Target, an archaeal SCP2 domain-containing protein: MSRLARPMIQFYTKEFFEELARRLNADAEWGKAMSSKTFRMVCSASDKKRSFLIAVAQGKVATSEASAETKADYHFEGRYESWVSLCKGEVEMERLIQQGKIRLAGSMSDVMGLMGPLNRIVLTARSFPKEF

Starting design, an 86-residue minibinder: MEELKGGIHYFEVEFGDNEQEFEVKSLSDALKVLKFFLKENYNVDINGIIRDEDDTVVAYLEYRADKKLYEFKDADGNLLSTLPAD

Folding the sequences together gives this model.
Amino acid sequence: MSRLARPMIQFYTKEFFEELARRLNADAEWGKAMSSKTFRMVCSASDKKRSFLIAVAQGKVATSEASAETKADYHFEGRYESWVSLCKGEVEMERLIQQGKIRLAGSMSDVMGLMGPLNRIVLTARSFPKEF
Amino acid sequence: MEELKGGIHYFEVEFGDNEQEFEVKSLSDALKVLKFFLKENYNVDINGIIRDEDDTVVAYLEYRADKKLYEFKDADGNLLSTLPAD
Repeated sequence: MSRLARPMIQFYTKEFFEELARRLNADAEWGKAMSSKTFRMVCSASDKKRSFLIAVAQGKVATSEASAETKADYHFEGRYESWVSLCKGEVEMERLIQQGKIRLAGSMSDVMGLMGPLNRIVLTARSFPKEF
Repeated sequence: MEELKGGIHYFEVEFGDNEQEFEVKSLSDALKVLKFFLKENYNVDINGIIRDEDDTVVAYLEYRADKKLYEFKDADGNLLSTLPAD
């Protein structure tokens, strides 16, 4: 028996986003900061045709498979490689958007207020093991 | 026009080979978008137009190399706002 033999979480899969949500929901600082916030965002790795919804309801995070057409407040679209660079800490989200490597759809003024929460989501994604 | 009339407008920003579109409710929002992209794109011309909900162009962005600044102008060419390019 091998209780240590576990499948490696693959980046930008259902399992990855489920682990991301689990860790955010266990993060007390996230919970307090986001307790009054409700929004939906879709993250897409466009060249892999992988899209996931991150739904935040009163700070509680749920994730599910999505498409580029899924209704949401914000859409972030980029190539898988750009998302990998973000998750490895090689580049920050703001710079990827500024360079056009991740395209943003939504109100710019709303997104500016979202950068703090986005940065915490990215830091959480960086904090657990996964395979690219 | 010194300010966008009420309602939602769309600022289409072009820089290098990239193009993005943002919802803006004011010229102040459009200036924030421009400033955001200038931080990483100071070596390329940034172009753009603002359209209303009816897809009518109500303002456009022009780089003034002689002044080293960007100007937002209405459809008649009247100056609405400026932002230093550097």

The target site comprises helical residues E94, R95, I97, Q98, Q99, M108, S109, D110 and M112, strand residues R103, L104 and A105, and loop residues G100, I102, G106 and S107. Below, residues numbered 94 and above are the target's, and the rest are the binder's unless stated otherwise. Structures and outcomes alike are computed, with no experiment behind them. Each round makes replacements in the incumbent, the best design so far.

Problem 1. N18, on the binder's second strand, rests against G100. F36, on its first helix, packs against E94, I97, Q98 and M108. Would the N18Q/F36N variant outcompete the starting design?

Solution. No, it is predicted to lose badly, and no reliable complex emerges. A small polar asparagine probably cannot cover I97 and M108 as the aromatic ring does, though N18Q may contribute.

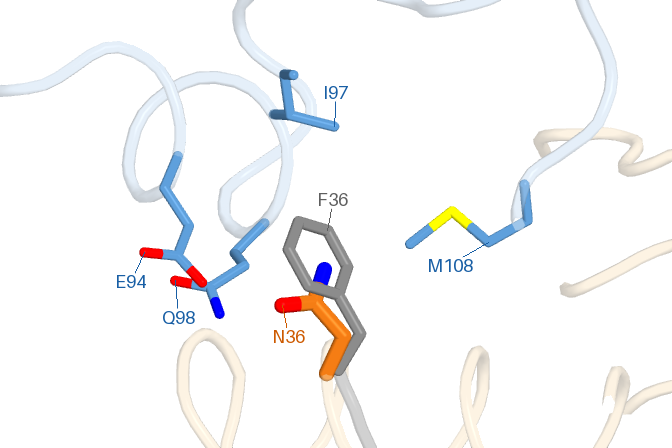
F36N overlaid on the earlier pose near E94, I97, Q98 and M108, with the old side chain gray, the new one orange and target residues blue. Throughout, dashed lines are the polar contacts of just the one model drawn; some don't hold up in repeat predictions, and the text doesn't count them.

Problem 2. F15, on the first strand, and N18 both lie against G100. Where does F15L/N18H stand relative to the incumbent?

Solution. Far behind in predicted binding, with no dependable placement on the target. Glycine exposes the loop's backbone, which may demand a close fit, but either replacement could be responsible.

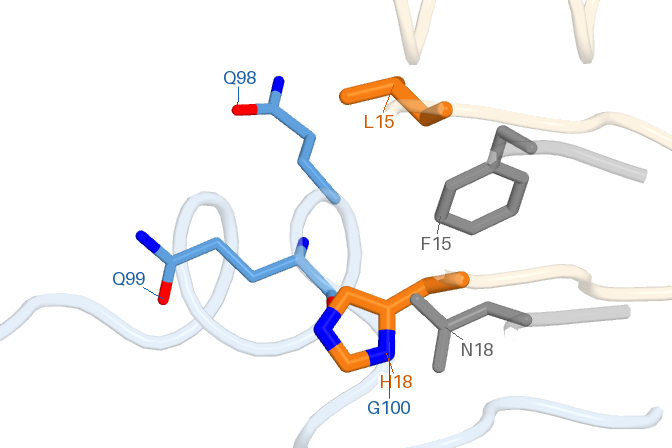
F15L and N18H beside target Q98, Q99 and G100.

Problem 3. On the second strand, F22 packs against L104 and M108, and E23 against S107. Does F22V/E23T weaken or strengthen the grip?

Solution. It strengthens the predicted grip, and both replacements are kept. V22 retains both hydrophobic partners. T23 pairs backbone to backbone with G106, and its hydroxyl hydrogen-bonds to the backbones of G106 and S107. Q20 gains a bond to the I102 backbone. Valine and threonine both favor strand geometry, so together they may seat this strand better along the target.

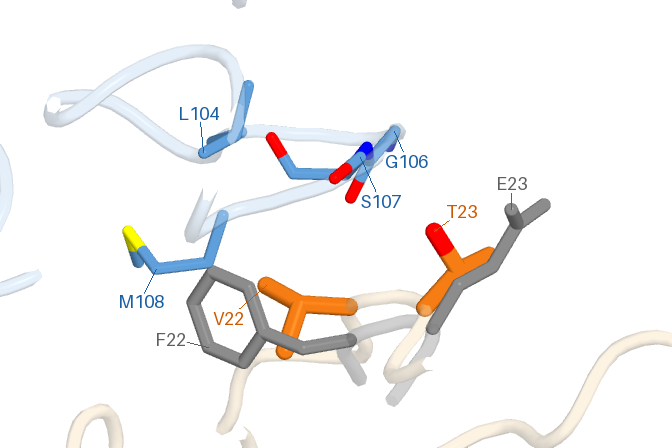
F22V and E23T with target L104, G106, S107 and M108.

Problem 4. E21, on the same strand, only grazes L104 and A105, while T23 bonds to G106 and S107. What would you anticipate from E21L/T23L?

Solution. A large predicted decline. L21 remains peripheral. L23 keeps the backbone pairing with G106 but has no hydroxyl for the side-chain bonds. That loss is a likely cause, although E21L may also cost something.

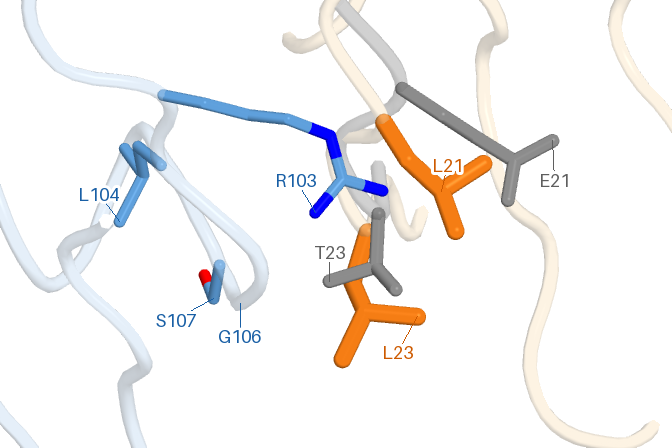
E21L and T23L near target R103, L104, G106 and S107.

Problem 5. F15 rests on G100. E40, on the first helix, packs against R95 and Q98 and forms a salt bridge with R95. Is F15Y/E40A an improvement?

Solution. No, it is a predicted step backward. A40 touches only Q98, Y15 merely brushes the stretch from I97 to G100, and Q20 loses its bond to I102. Removing the charge pair with R95 plausibly accounts for some of the decline.

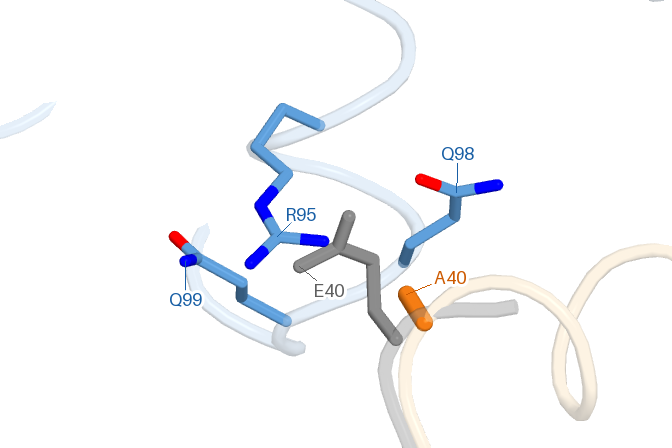
E40A beside target R95, Q98 and Q99.

Problem 6. V33, on the first helix, packs against M108, while A59, on the fourth strand, has no lasting target contact. How does V33T/A59H affect the favorability of binding?

Solution. Predicted favorability goes up, and both replacements carry forward. T33, similar in shape to valine, still meets M108, and H59 stays off the interface. N18 gains a hydrogen bond to the Q99 backbone, while F15 eases off G100 and F37 off M108. These mixed shifts do not clearly explain the gain.

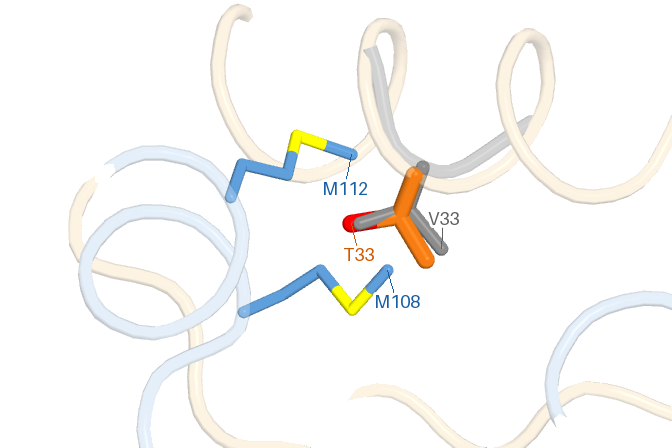
V33T near target M108 and M112.

Problem 7. Loop residues D66 and L79 make no consistent contact with the target. Would D66E/L79V outcompete the incumbent?

Solution. Plausibly not, as they are predicted to be evenly matched, and the incumbent stays. Neither new residue engages the target, as one might expect for conservative changes away from the site.

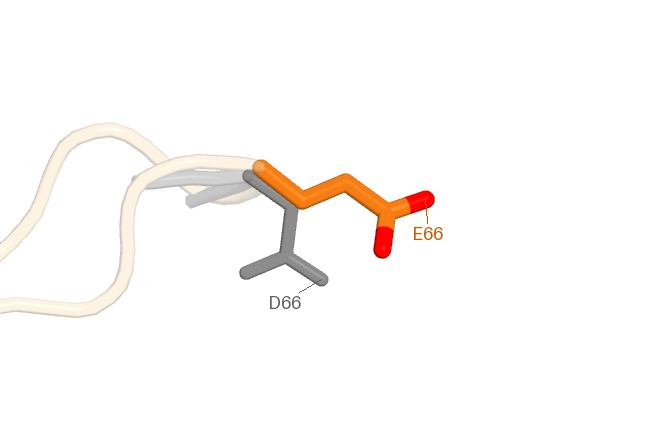
D66E, with no target residue close enough to draw.

Problem 8. K25, in a loop, forms a salt bridge with D110, as E40 does with R95. Where does K25R/E40M stand?

Solution. Behind the incumbent in predicted binding. R25 keeps the charge but no longer holds D110, and neutral M40 only packs against R95, Q98 and Q99. T23 also loses a backbone bond that the incumbent makes with M108. The added packing, including F37 on M108, apparently fails to offset the lost polar contacts.

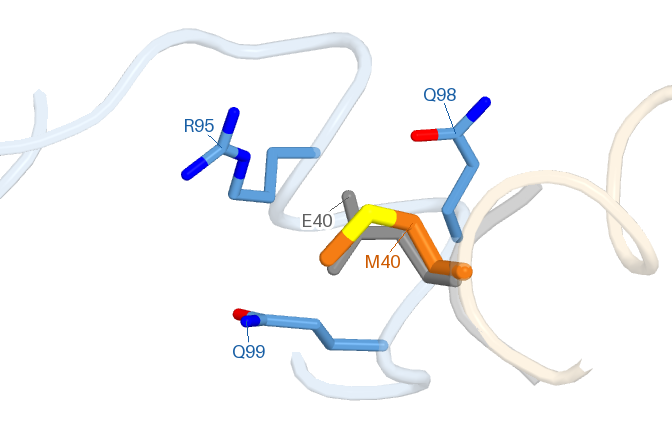
E40M with target R95, Q98 and Q99.

Problem 9. T33 sits against M108, and E40 pairs with R95. Does T33W/E40I weaken or strengthen the grip?

Solution. It greatly weakens the predicted grip, leaving no credible pose. Tryptophan may be too bulky for a space that accommodates valine or threonine, and isoleucine cannot form the salt bridge. Their separate costs are unknown.

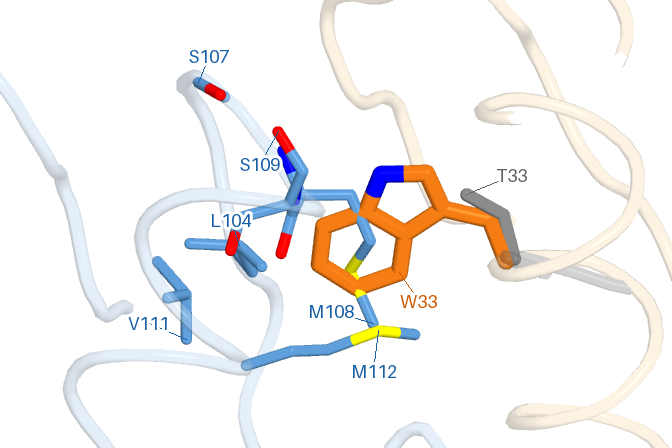
T33W overlaid on the earlier pose among target L104, S107, M108, S109, V111 and M112.

Problem 10. E21 skims L104 and A105, while E40 engages R95 and Q98. What would you anticipate from E21M/E40L?

Solution. A steep predicted decline. M21 remains marginal. L40 packs against R95 and Q98 without a salt bridge, and N18 loses its bond to Q99. Hydrophobic contact seems a poor substitute for glutamate here, though M21 may share the blame.

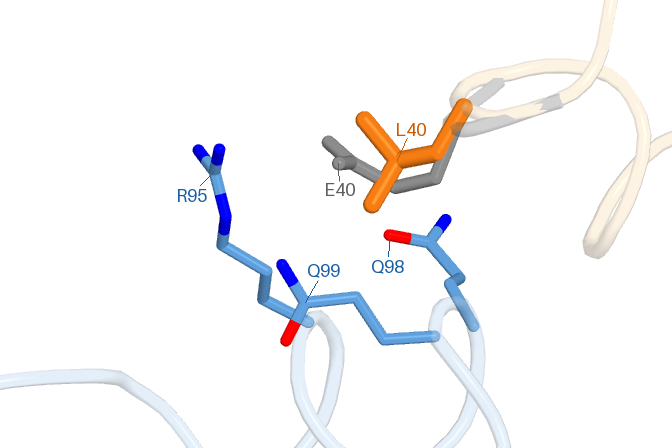
E40L beside target R95, Q98 and Q99.

Problem 11. N18 bonds to the Q99 backbone and rests on G100, and E21 lies at the fringe. Is N18A/E21K an improvement?

Solution. No, it is predicted to be on par and is not adopted. A18 gives up the hydrogen bond, K21 hardly reaches the target, and F15 settles back onto G100. The N18 bond therefore looks dispensable, at least in this combination.

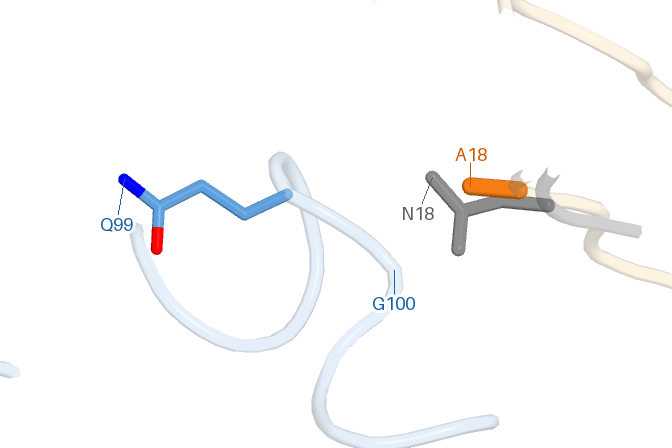
N18A near target Q99 and G100.

Problem 12. F15 now only brushes Q98, Q99 and G100, while E40 holds R95. How does F15Y/E40F affect the favorability of binding?

Solution. Predicted favorability goes down. Y15 adds a hydrogen bond to the Q98 backbone, and F40 packs against R95, Q98 and Q99, but the salt bridge is gone. Losing glutamate probably outweighs whatever the tyrosine offers.

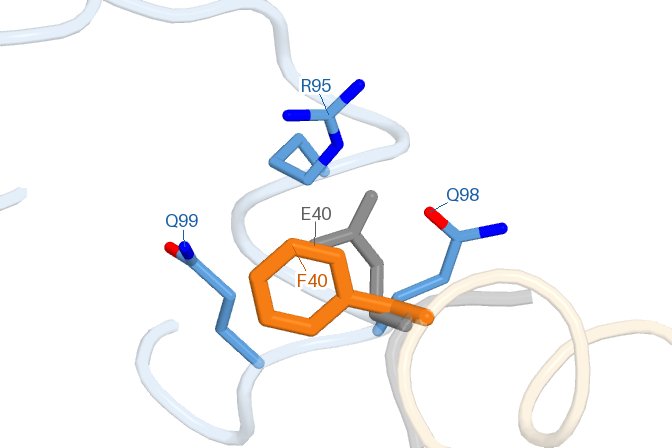
E40F with target R95, Q98 and Q99.

Problem 13. K32, on the first helix, grazes M112, and D55 sits in a loop with no steady target contact. Would K32R/D55G outcompete the incumbent?

Solution. Plausibly not. The prediction is about even, so the incumbent remains. R32 packs against M112 and F37 regains M108, while G55 stays clear of the target. Extra contact does not necessarily improve a design.

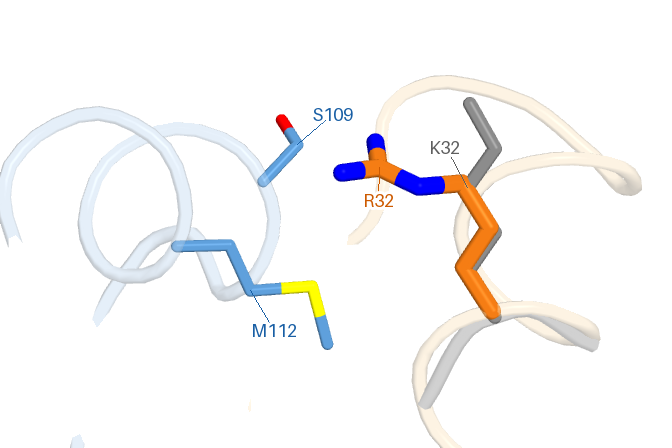
K32R near target S109 and M112.

Problem 14. Q20, on the second strand, hydrogen-bonds to the backbones of I97 and L104 and packs against R103. F37, on the first helix, packs against I97 and Q98. Where does Q20R/F37R stand?

Solution. Far behind in predicted binding, with no trustworthy complex. Arginine is longer than glutamine and lacks its side-chain hydrogen-bond acceptor, while R37 would put charge against hydrophobic I97. Either could disrupt the fit.

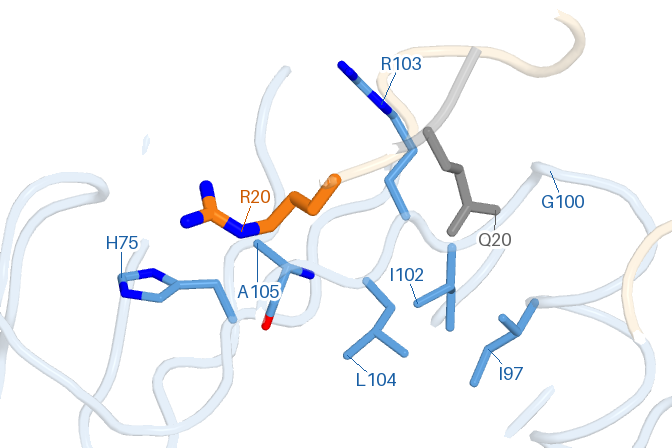
Q20R overlaid on the earlier pose among the target's H75, I97, G100, I102, R103, L104 and A105.

Problem 15. N18 bonds to Q99, and E40 pairs with R95. Does N18A/E40K weaken or strengthen the grip?

Solution. It sharply weakens the predicted grip. A18 makes only glancing contact, K40 has no stable partner, and binder loop residue N41 loses its bond to the Q98 backbone. Since N18A is tolerated in round 11, suspicion falls on lysine, whose charge would repel R95.

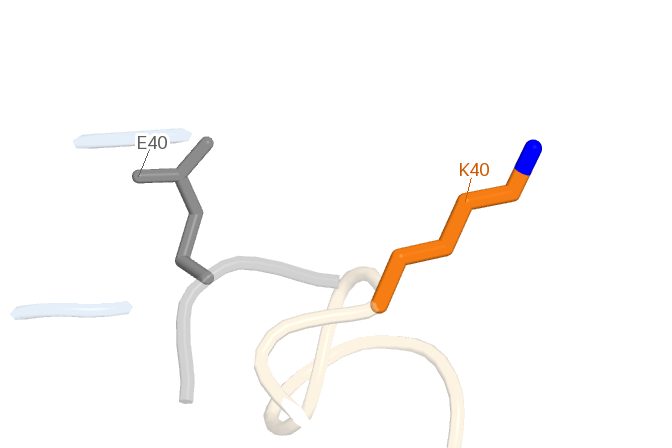
E40K with the old binder overlaid on the new pose and no target residue close enough to draw.

Problem 16. On the second strand, E19 lightly touches R103, and Q20 bonds to the I97 and L104 backbones. What would you anticipate from E19L/Q20E?

Solution. A large predicted decline, without a convincing pose. Glutamate has glutamine's shape but cannot donate hydrogen bonds to backbone carbonyls. That is a plausible cause, though E19L also removes a negative charge near R103.

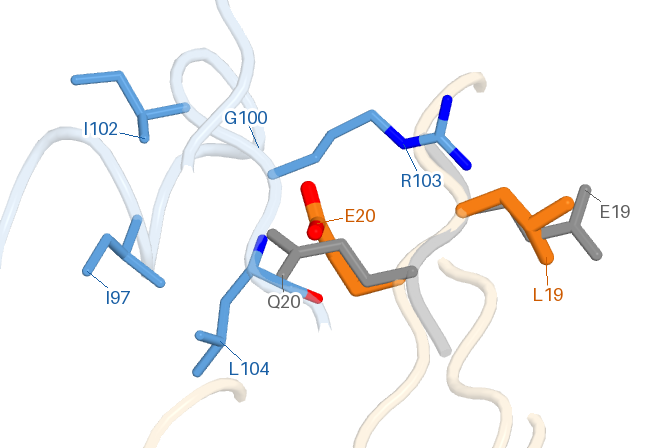
E19L and Q20E overlaid on the earlier pose near target I97, G100, I102, R103 and L104.

Problem 17. D29, on the first helix, just reaches S109, while E40 contacts R95 and Q98. Is D29E/E40D an improvement?

Solution. No, it is a long step backward in predicted binding. E29 packs against S109 and D40 keeps the salt bridge, but the T23 bond to M108 and the K25 bridge to D110 disappear. The shorter aspartate may reach R95 only by shifting the binder.

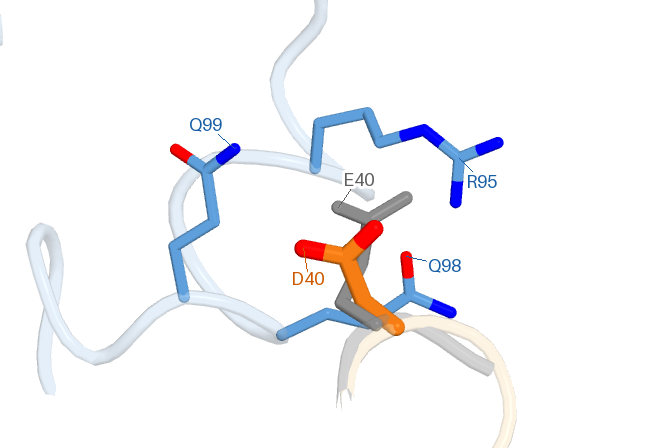
E40D beside target R95, Q98 and Q99.

Problem 18. N18 contacts Q99 and G100, and E40 contacts R95 and Q98. How does N18Q/E40D affect the favorability of binding?

Solution. Predicted favorability falls steeply. Q18 loses the Q99 bond, and D40 pairs with R95 but no longer packs on Q98. Although D29 gains a bond to S109, Q20 lets go of L104, F37 of I97 and N41 of Q98. Both aspartate variants retain the bridge yet fare poorly, suggesting that length matters alongside charge.

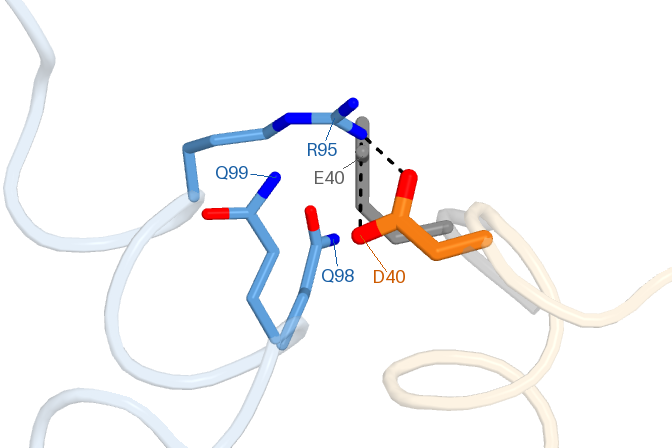
E40D with target R95, Q98 and Q99.

Problem 19. F15 brushes Q98, Q99 and G100, and E21 grazes L104 and A105. Would F15Y/E21N outcompete the incumbent?

Solution. Yes, it is predicted to, and both replacements are kept. Y15 packs against Q98 and hydrogen-bonds to the backbones of Q98 and G100, while N21 stays peripheral. The new hydroxyl is the likelier source of the gain, though it is never tested alone. The F15Y variants in rounds 5 and 12 both lack E40, which may have masked a benefit.

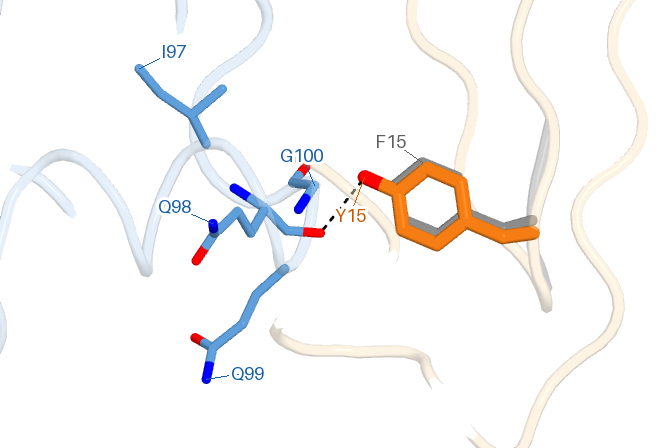
F15Y near target I97, Q98, Q99 and G100.

That variant is the best overall. It carries F15Y, E21N, F22V, E23T, V33T and A59H, has a confidently modelled interface, and is predicted to bind far better than the start.

Final design: MEELKGGIHYFEVEYGDNEQNVTVKSLSDALKTLKFFLKENYNVDINGIIRDEDDTVVHYLEYRADKKLYEFKDADGNLLSTLPAD

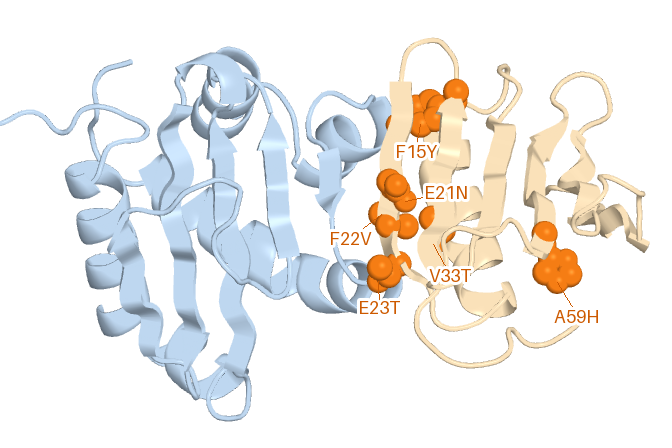
The final complex, with the target pale blue, the binder pale orange and side chains that differ from the start as orange spheres.

What does this target want? Because the replacements come in pairs, preferences at single positions are inferences. The predictions favor polar groups that meet the target's exposed backbone: tyrosine at binder position 15 for Q98 and G100, glutamine at 20 for I97, I102 and L104, threonine at 23 for G106 and S107, and asparagine at 41 for Q98. Between them lies a packed center, with compact V22 and T33 against M108 and aromatic F36 and F37 against I97 and Q98.

The predictions also favor two salt bridges, K25 with D110 and E40 with R95. Every variant that replaces E40 falls behind, even with aspartate. Other changes to avoid, judging by the variants that contain them, are charge at 20 or 37, leucine at 23, tryptophan at 33 and a small polar residue at 36. Position 21 accepts several polar residues, whereas both hydrophobic replacements there belong to variants with much weaker predicted binding.